Design review of a minibinder against an Acaryochloris conserved domain protein

The target is a conserved domain protein from Acaryochloris, or possibly one domain of it.

Target sequence: MAENGVQDRVKLVFSDILDIDLQTISDDLGPDNCDSWDSMNNLRLITALEEEFSISFSMEEISSMVDISRVFELIESKS

Starting binder: SSRRKALRIIRLFRRIAKYIEENSAKAEEFYKKYPQLFDDEYILYAKEMGLDDELIRRLRRVLRRLRRKFRKALKKLENQ

Co-folded model of the target and the binder:
Amino acid sequence: MAENGVQDRVKLVFSDILDIDLQTISDDLGPDNCDSWDSMNNLRLITALEEEFSISFSMEEISSMVDISRVFELIESKS
Amino acid sequence: SSRRKALRIIRLFRRIAKYIEENSAKAEEFYKKYPQLFDDEYILYAKEMGLDDELIRRLRRVLRRLRRKFRKALKKLENQ
């Protein structure tokens, strides 16, 4: 029953930090289609995700976060 | 909580400062990508969230240290 727990947890972090409804978060959510995903909120997302999953992103990984699906991939690979 | 979020940001700023110190060539990329590190935007945000003065002082201190590392790294790149 614990299907896609990572993606659900990521979406909750995004909803909290970006102040958007959870139901509006699609898998292609990114800075290009989400005005609240600006550079300040990007840093806030990074730290919240590191805390939520007890991980640390490299600076190269941070630079690669072009949409929420890439975030799913990174967290799944590091968990 | 707002306190926990602020502490995470402080830790990230320390990591960025260390990374730039060790990787001067990356300084320009980060400078352009994160301009808010060089204005008071994070300080204003912390005040709006009602963080106490101690945390705001810690945030100011880590930002000053980070900015110093960036200035040093960018100057090194200019002199290459």

All structures described here, and all gains, losses and ties in binding, are computed rather than measured.

The first variant carries K33Y, in the binder's second helix, where the lysine only grazes target S39, I62 and S63. It is predicted to bind on par with the starting design. The tyrosine keeps just a faint contact with target S39, so the ring apparently finds no surface to settle against. The starting design remains the running best.

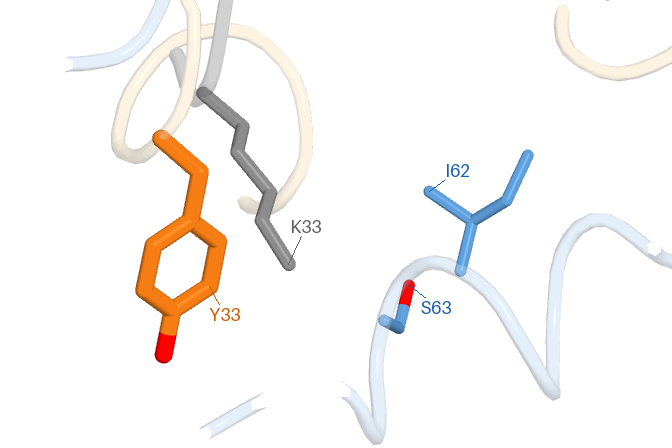
K33Y near target I62 and S63, with the old side chain in gray, the new one in orange and target residues in blue. These views use one predicted model apiece and draw its polar contacts as dashes; the text follows the consensus of the predictions, so the two can differ.

The next variant combines F30N in the second helix with P35E in the following loop. Binder F30 rests against target M59, while P35 brushes target S39. If both mutations are applied, predicted binding goes down, and they are dropped. The variant cannot be placed reliably on the target. Replacing an aromatic ring with a small amide probably costs a hydrophobic contact with the methionine, but losing the proline could also loosen the loop, and the two effects cannot be separated.

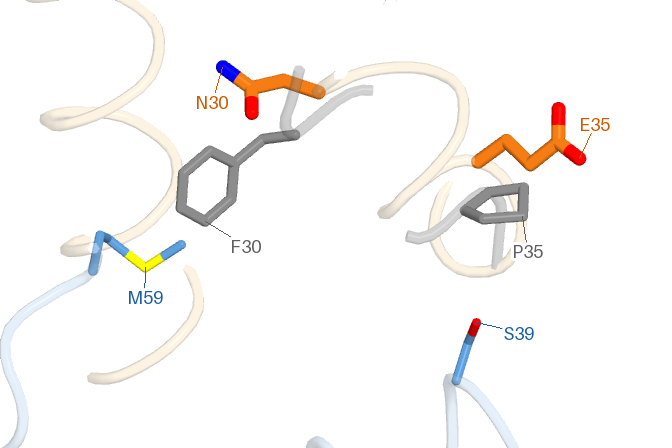
F30N and P35E with target S39 and M59.

Q36E changes a loop glutamine that lies against target S39 and hydrogen bonds to it. The mutation improves predicted binding and joins the running best. The glutamate keeps both interactions with S39, adds contact with target M40 and forms a hydrogen bond to its backbone. These target residues sit at the start of a helix, where exposed backbone NH groups generally welcome a negative charge, which may explain the advantage of a carboxylate over an amide of similar shape.

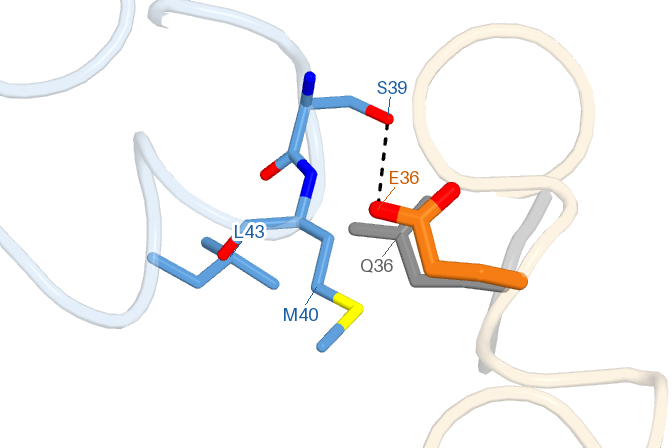
Q36E with target S39, M40 and L43.

L37I alters the neighboring loop residue, a leucine in marginal contact with target L43. With isoleucine in place, the binder is expected to bind about the same. I37 has no persistent target contact, and binder E36 loses its close fit against target S39. Neither contact seems to contribute much, and the running best keeps L37.

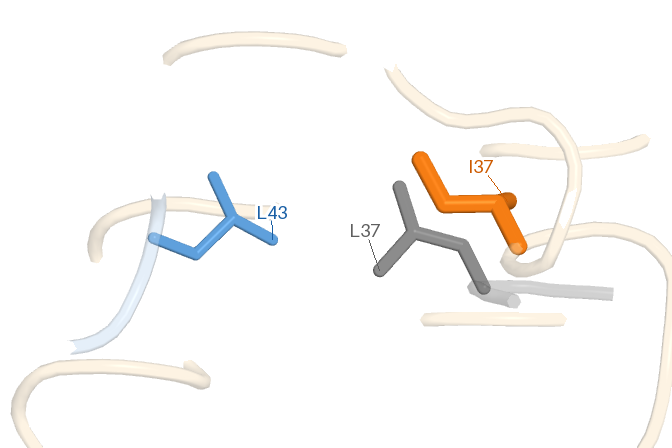
L37I with target L43.

L12R replaces a first-helix leucine that nestles against target L43 and T47. With L12R, predicted binding weakens sharply, so the leucine stays. No dependable bound arrangement emerges. A likely reason is that a long, charged side chain is costly to bury against the nonpolar surface the leucine covers.

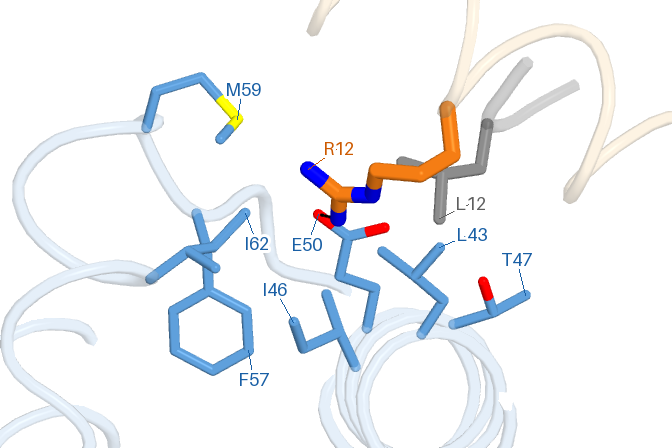
L12R with target L43, I46, T47, E50, F57, M59 and I62.

K33G removes the second-helix lysine side chain, which in the running best skims target S39 and S63. The variant is expected to bind on par with the running best and is not adopted. The glycine remains in slight contact with target S39, and elsewhere binder R8 gains a hydrogen bond to the backbone of target T47. Since neither a large ring nor the absence of a side chain changes the outcome, position 33 appears to matter little in these designs.

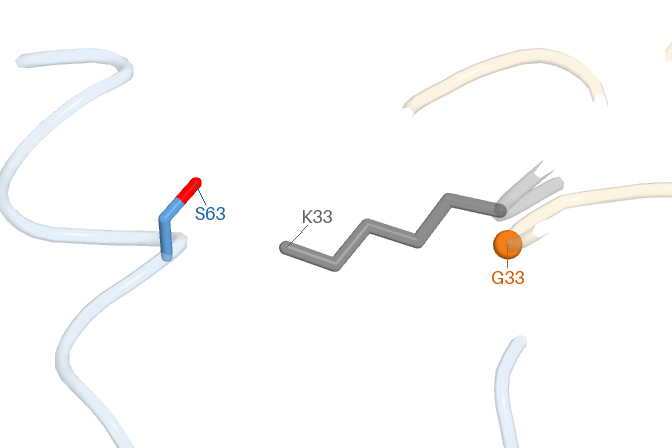
K33G with target S63.

R8V falls in the first helix, where the arginine lies along target T47 and E51 and forms a salt bridge with E51. If it is applied, computed binding drops steeply, and R8 is retained. The variant has no well-defined position on the target. Valine is too short to cover the same surface and has no charge to pair with the glutamate, and both losses probably count.

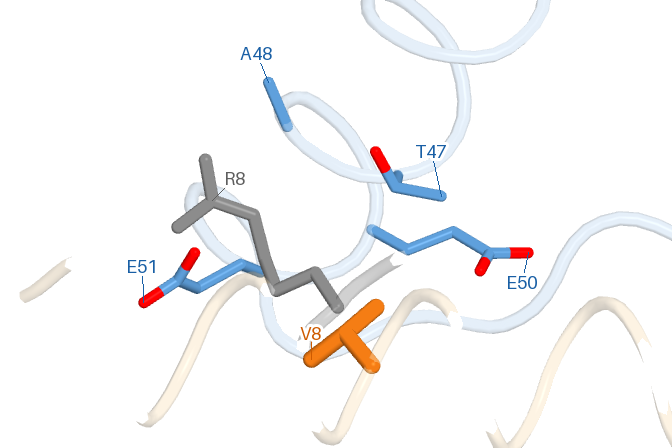
R8V with target T47, A48, E50 and E51.

R8H changes the same arginine, the partner of target T47 and E51, together with Y42F in the third helix. Binder Y42 leans on target M40 and hydrogen bonds to its backbone. The pair greatly weakens predicted binding and is discarded. The modelled complex is too uncertain to show new contacts. Histidine is shorter than arginine and mostly neutral, so it may fail for the same reasons as valine, but phenylalanine also lacks the tyrosine's hydrogen-bonding hydroxyl. Either mutation could be responsible.

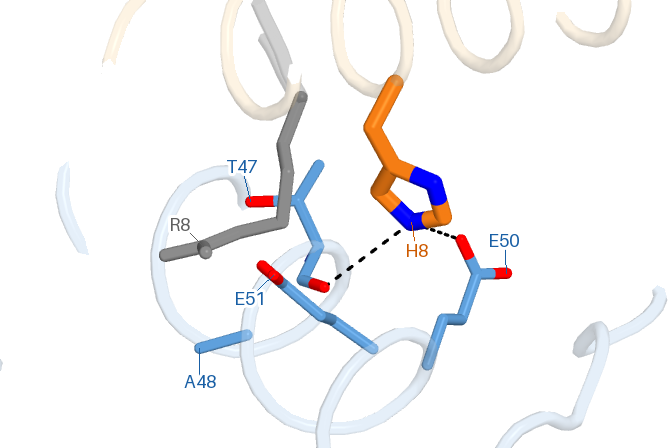
R8H with target T47, A48, E50 and E51.

Another variant pairs I9T in the first helix with Y45F in the third. Binder I9 lightly contacts target L43, R44 and T47, while Y45 sits against target M40 and R44 and hydrogen bonds to R44. With both in place, the binder is predicted to bind far worse, and neither is kept. No trustworthy binding mode is found. Threonine makes a nonpolar position smaller and more polar, and phenylalanine cannot make the hydrogen bond, so the loss could come from one or both.

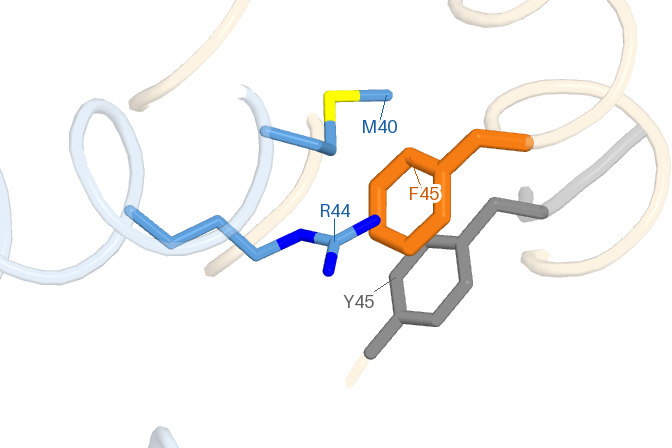
Y45F with target M40 and R44.

R15K comes together with K33V. In the first helix, binder R15 forms a salt bridge with target E50 and hydrogen bonds to target S56 and the backbone of F57, whereas K33 only grazes target S39 and S63. With these mutations, predicted binding weakens severely, and the running best is unchanged. The variant's placement is unresolved. The earlier tolerance at position 33 points toward R15K, since lysine keeps the charge but lacks the broad guanidinium group that can serve several acceptors. Valine at 33 is not tested alone, however, and it is a poor helix former.

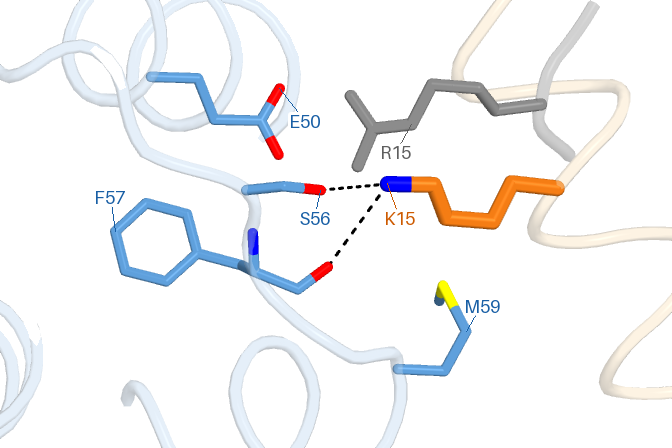
R15K with target E50, S56, F57 and M59.

L12F puts an aromatic ring in place of the first-helix leucine that meets target L43 and T47. The variant is expected to bind much more weakly than the running best and is set aside. It does not dock convincingly. Phenylalanine is hydrophobic, so charge cannot explain both this result and that of L12R. Both replacements are larger than leucine, which suggests a site with strict limits on size and shape.

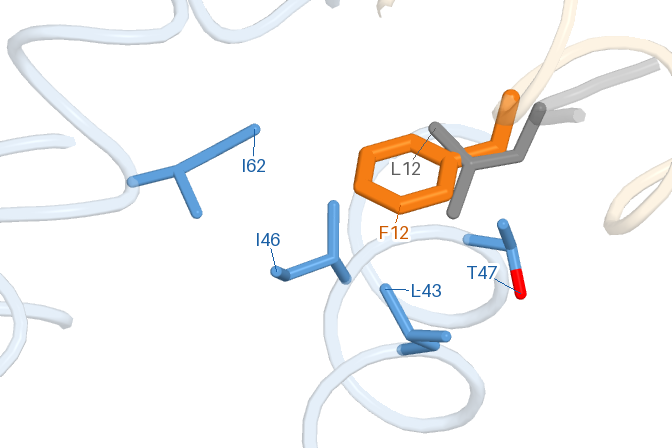
L12F with target L43, I46, T47 and I62.

Y42M replaces the third-helix tyrosine that contacts target M40 and hydrogen bonds to its backbone. If this mutation is made, predicted binding falls a long way, so Y42 stays. No reliable contacts can be assigned to the methionine. This single mutation shows that position 42 matters in its own right, presumably through the rigid ring, the hydroxyl or both.

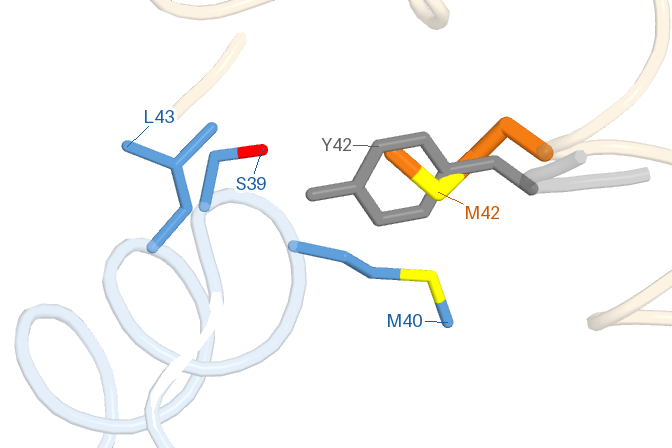
Y42M, laid onto the earlier design's pose, with target S39, M40 and L43.

Y19K changes a first-helix tyrosine that rests on target M59. The mutation strongly weakens predicted binding and is not carried forward. The bound structure is again uncertain. Aromatic rings pair well with methionine, and a flexible, charged lysine is probably a poor substitute for that flat surface.

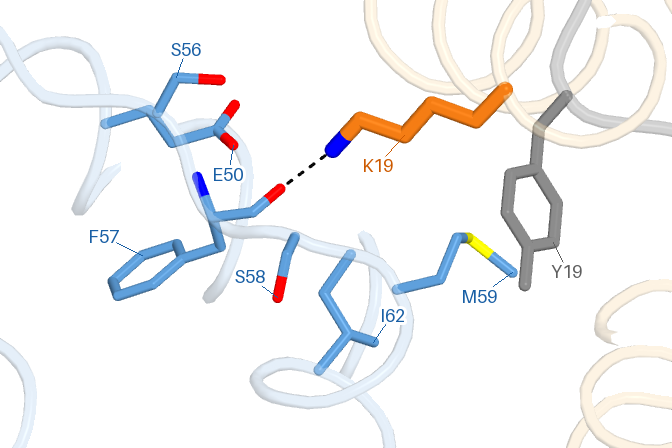
Y19K with target E50, S56, F57, S58, M59 and I62.

E41A shortens a third-helix glutamate that makes only glancing contact with target M40. With alanine in place, the binder is predicted to bind far better, and the running best now carries Q36E and E41A. The alanine touches M40 just as lightly, and binder E36 loses its close fit against target S39, so the contacts do not explain the gain. Possible contributions are the removal of a charge near a hydrophobic residue and alanine's strong preference for helices.

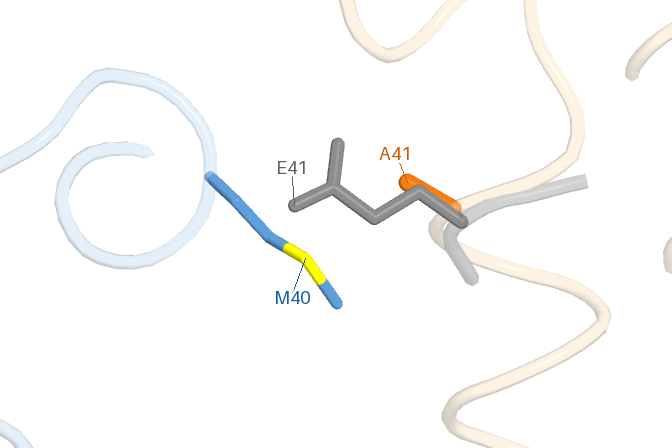
E41A with target M40.

K5E reverses a charge in the first helix. The lysine brushes target D16 in the running best, and in the starting design it lies close to the similarly charged target R44. With K5E, predicted binding improves, and the mutation is added to the running best. The glutamate forms a salt bridge with R44. Binder R8 also gains a hydrogen bond to the backbone of target T47, and binder R15 gains one to target S56. Turning a possible repulsion into an attraction likely helps seat the whole helix.

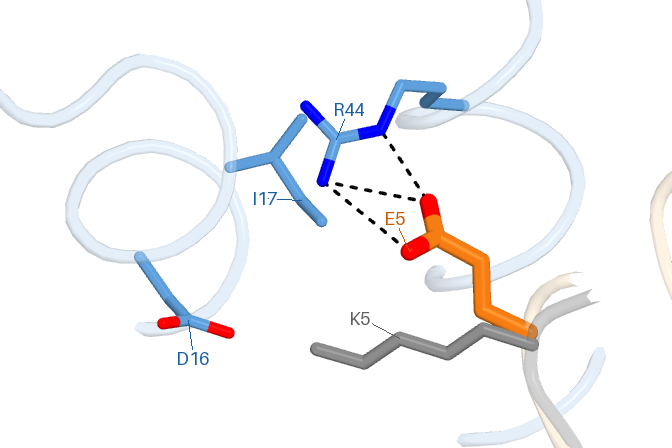
K5E with target D16, I17 and R44.

L37G removes the side chain of the loop leucine that just reaches target L43. The variant is predicted to bind much more weakly than the running best, and L37 is retained. The glycine makes no lasting target contact, and the binder shifts position. Binder F13 comes against target L43, but binder I16 leaves target M59, and the hydrogen bonds just gained by R8 and R15 disappear. Since isoleucine is tolerated here without steadily touching the target, hydrophobic bulk at position 37 probably supports the binder's own shape, which glycine would loosen.

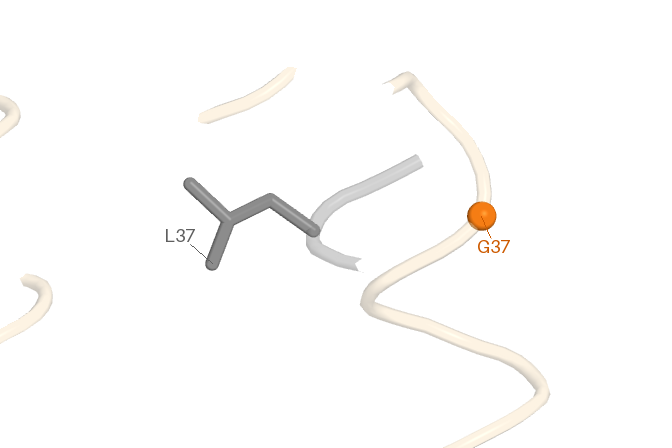
L37G, with the earlier binder laid onto the variant's pose.

Y34L in the loop is combined with M49L in the third helix. Binder Y34 lies against target S39 and L43 and hydrogen bonds to target N42, while M49 has no consistent target contact. If both are applied, predicted binding goes up, and the variant becomes the running best. L34 takes different partners, target M59 and S63, and L49 stays off the interface. Binder E5 now also rests against target R44, I9 trades R44 for target L43 and T47, and L12 loses its close contact with L43. Leucine may suit the surface around M59 and let the interface resettle, but M49L could act through the binder's fold, so the gain belongs to the pair.

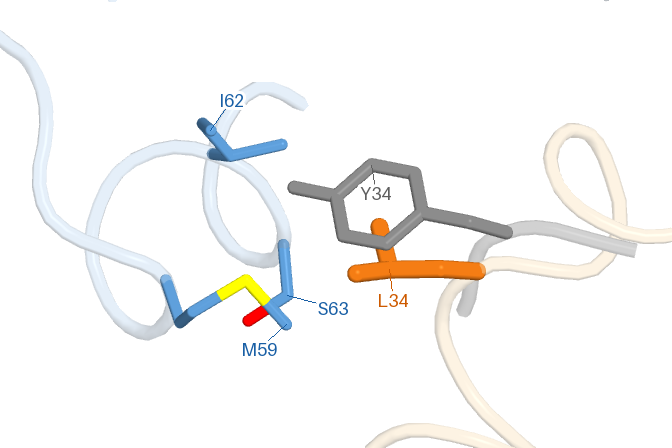
Y34L, with the earlier binder laid onto the variant's pose, near target M59, I62 and S63.

The best design overall carries K5E, Y34L, Q36E, E41A and M49L. It is predicted to bind far better than the starting design, and its interface is modelled with confidence.

Final binder: SSRREALRIIRLFRRIAKYIEENSAKAEEFYKKLPELFDDAYILYAKELGLDDELIRRLRRVLRRLRRKFRKALKKLENQ

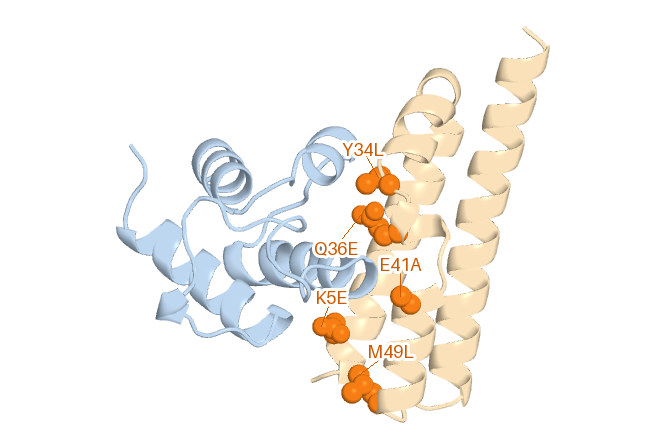
The whole final complex, with the target in pale blue, the binder in pale orange and the side chains that differ from the start as orange spheres.

The predictions favor a binder that covers the target's hydrophobic M40, L43 and M59 and complements the charges around them. On the binder's first helix, that means arginine at 8 for target E51, arginine at 15 for target E50 and the F57 backbone, and glutamate at 5 for target R44. The same helix does best with leucine at 12 against target T47 and tyrosine at 19 against target M59. Binder I9, which meets target L43 and T47, and F30, which meets target M59, also look worth keeping, although each is changed only alongside another mutation.

In the binder's loop and third helix, the predictions favor glutamate at 36 beside target S39, a bulky aliphatic residue at 37, and a small alanine at 41 and a tyrosine at 42 next to target M40. Tyrosine at 45, facing target R44, and leucines at 34 and 49 have support only from paired mutations. Position 33 accepts very different side chains in the earlier designs. The changes expected to cost the most are a larger residue at 12, a short neutral one at 8, lysine at 19 and probably at 15, methionine at 42 and glycine at 37.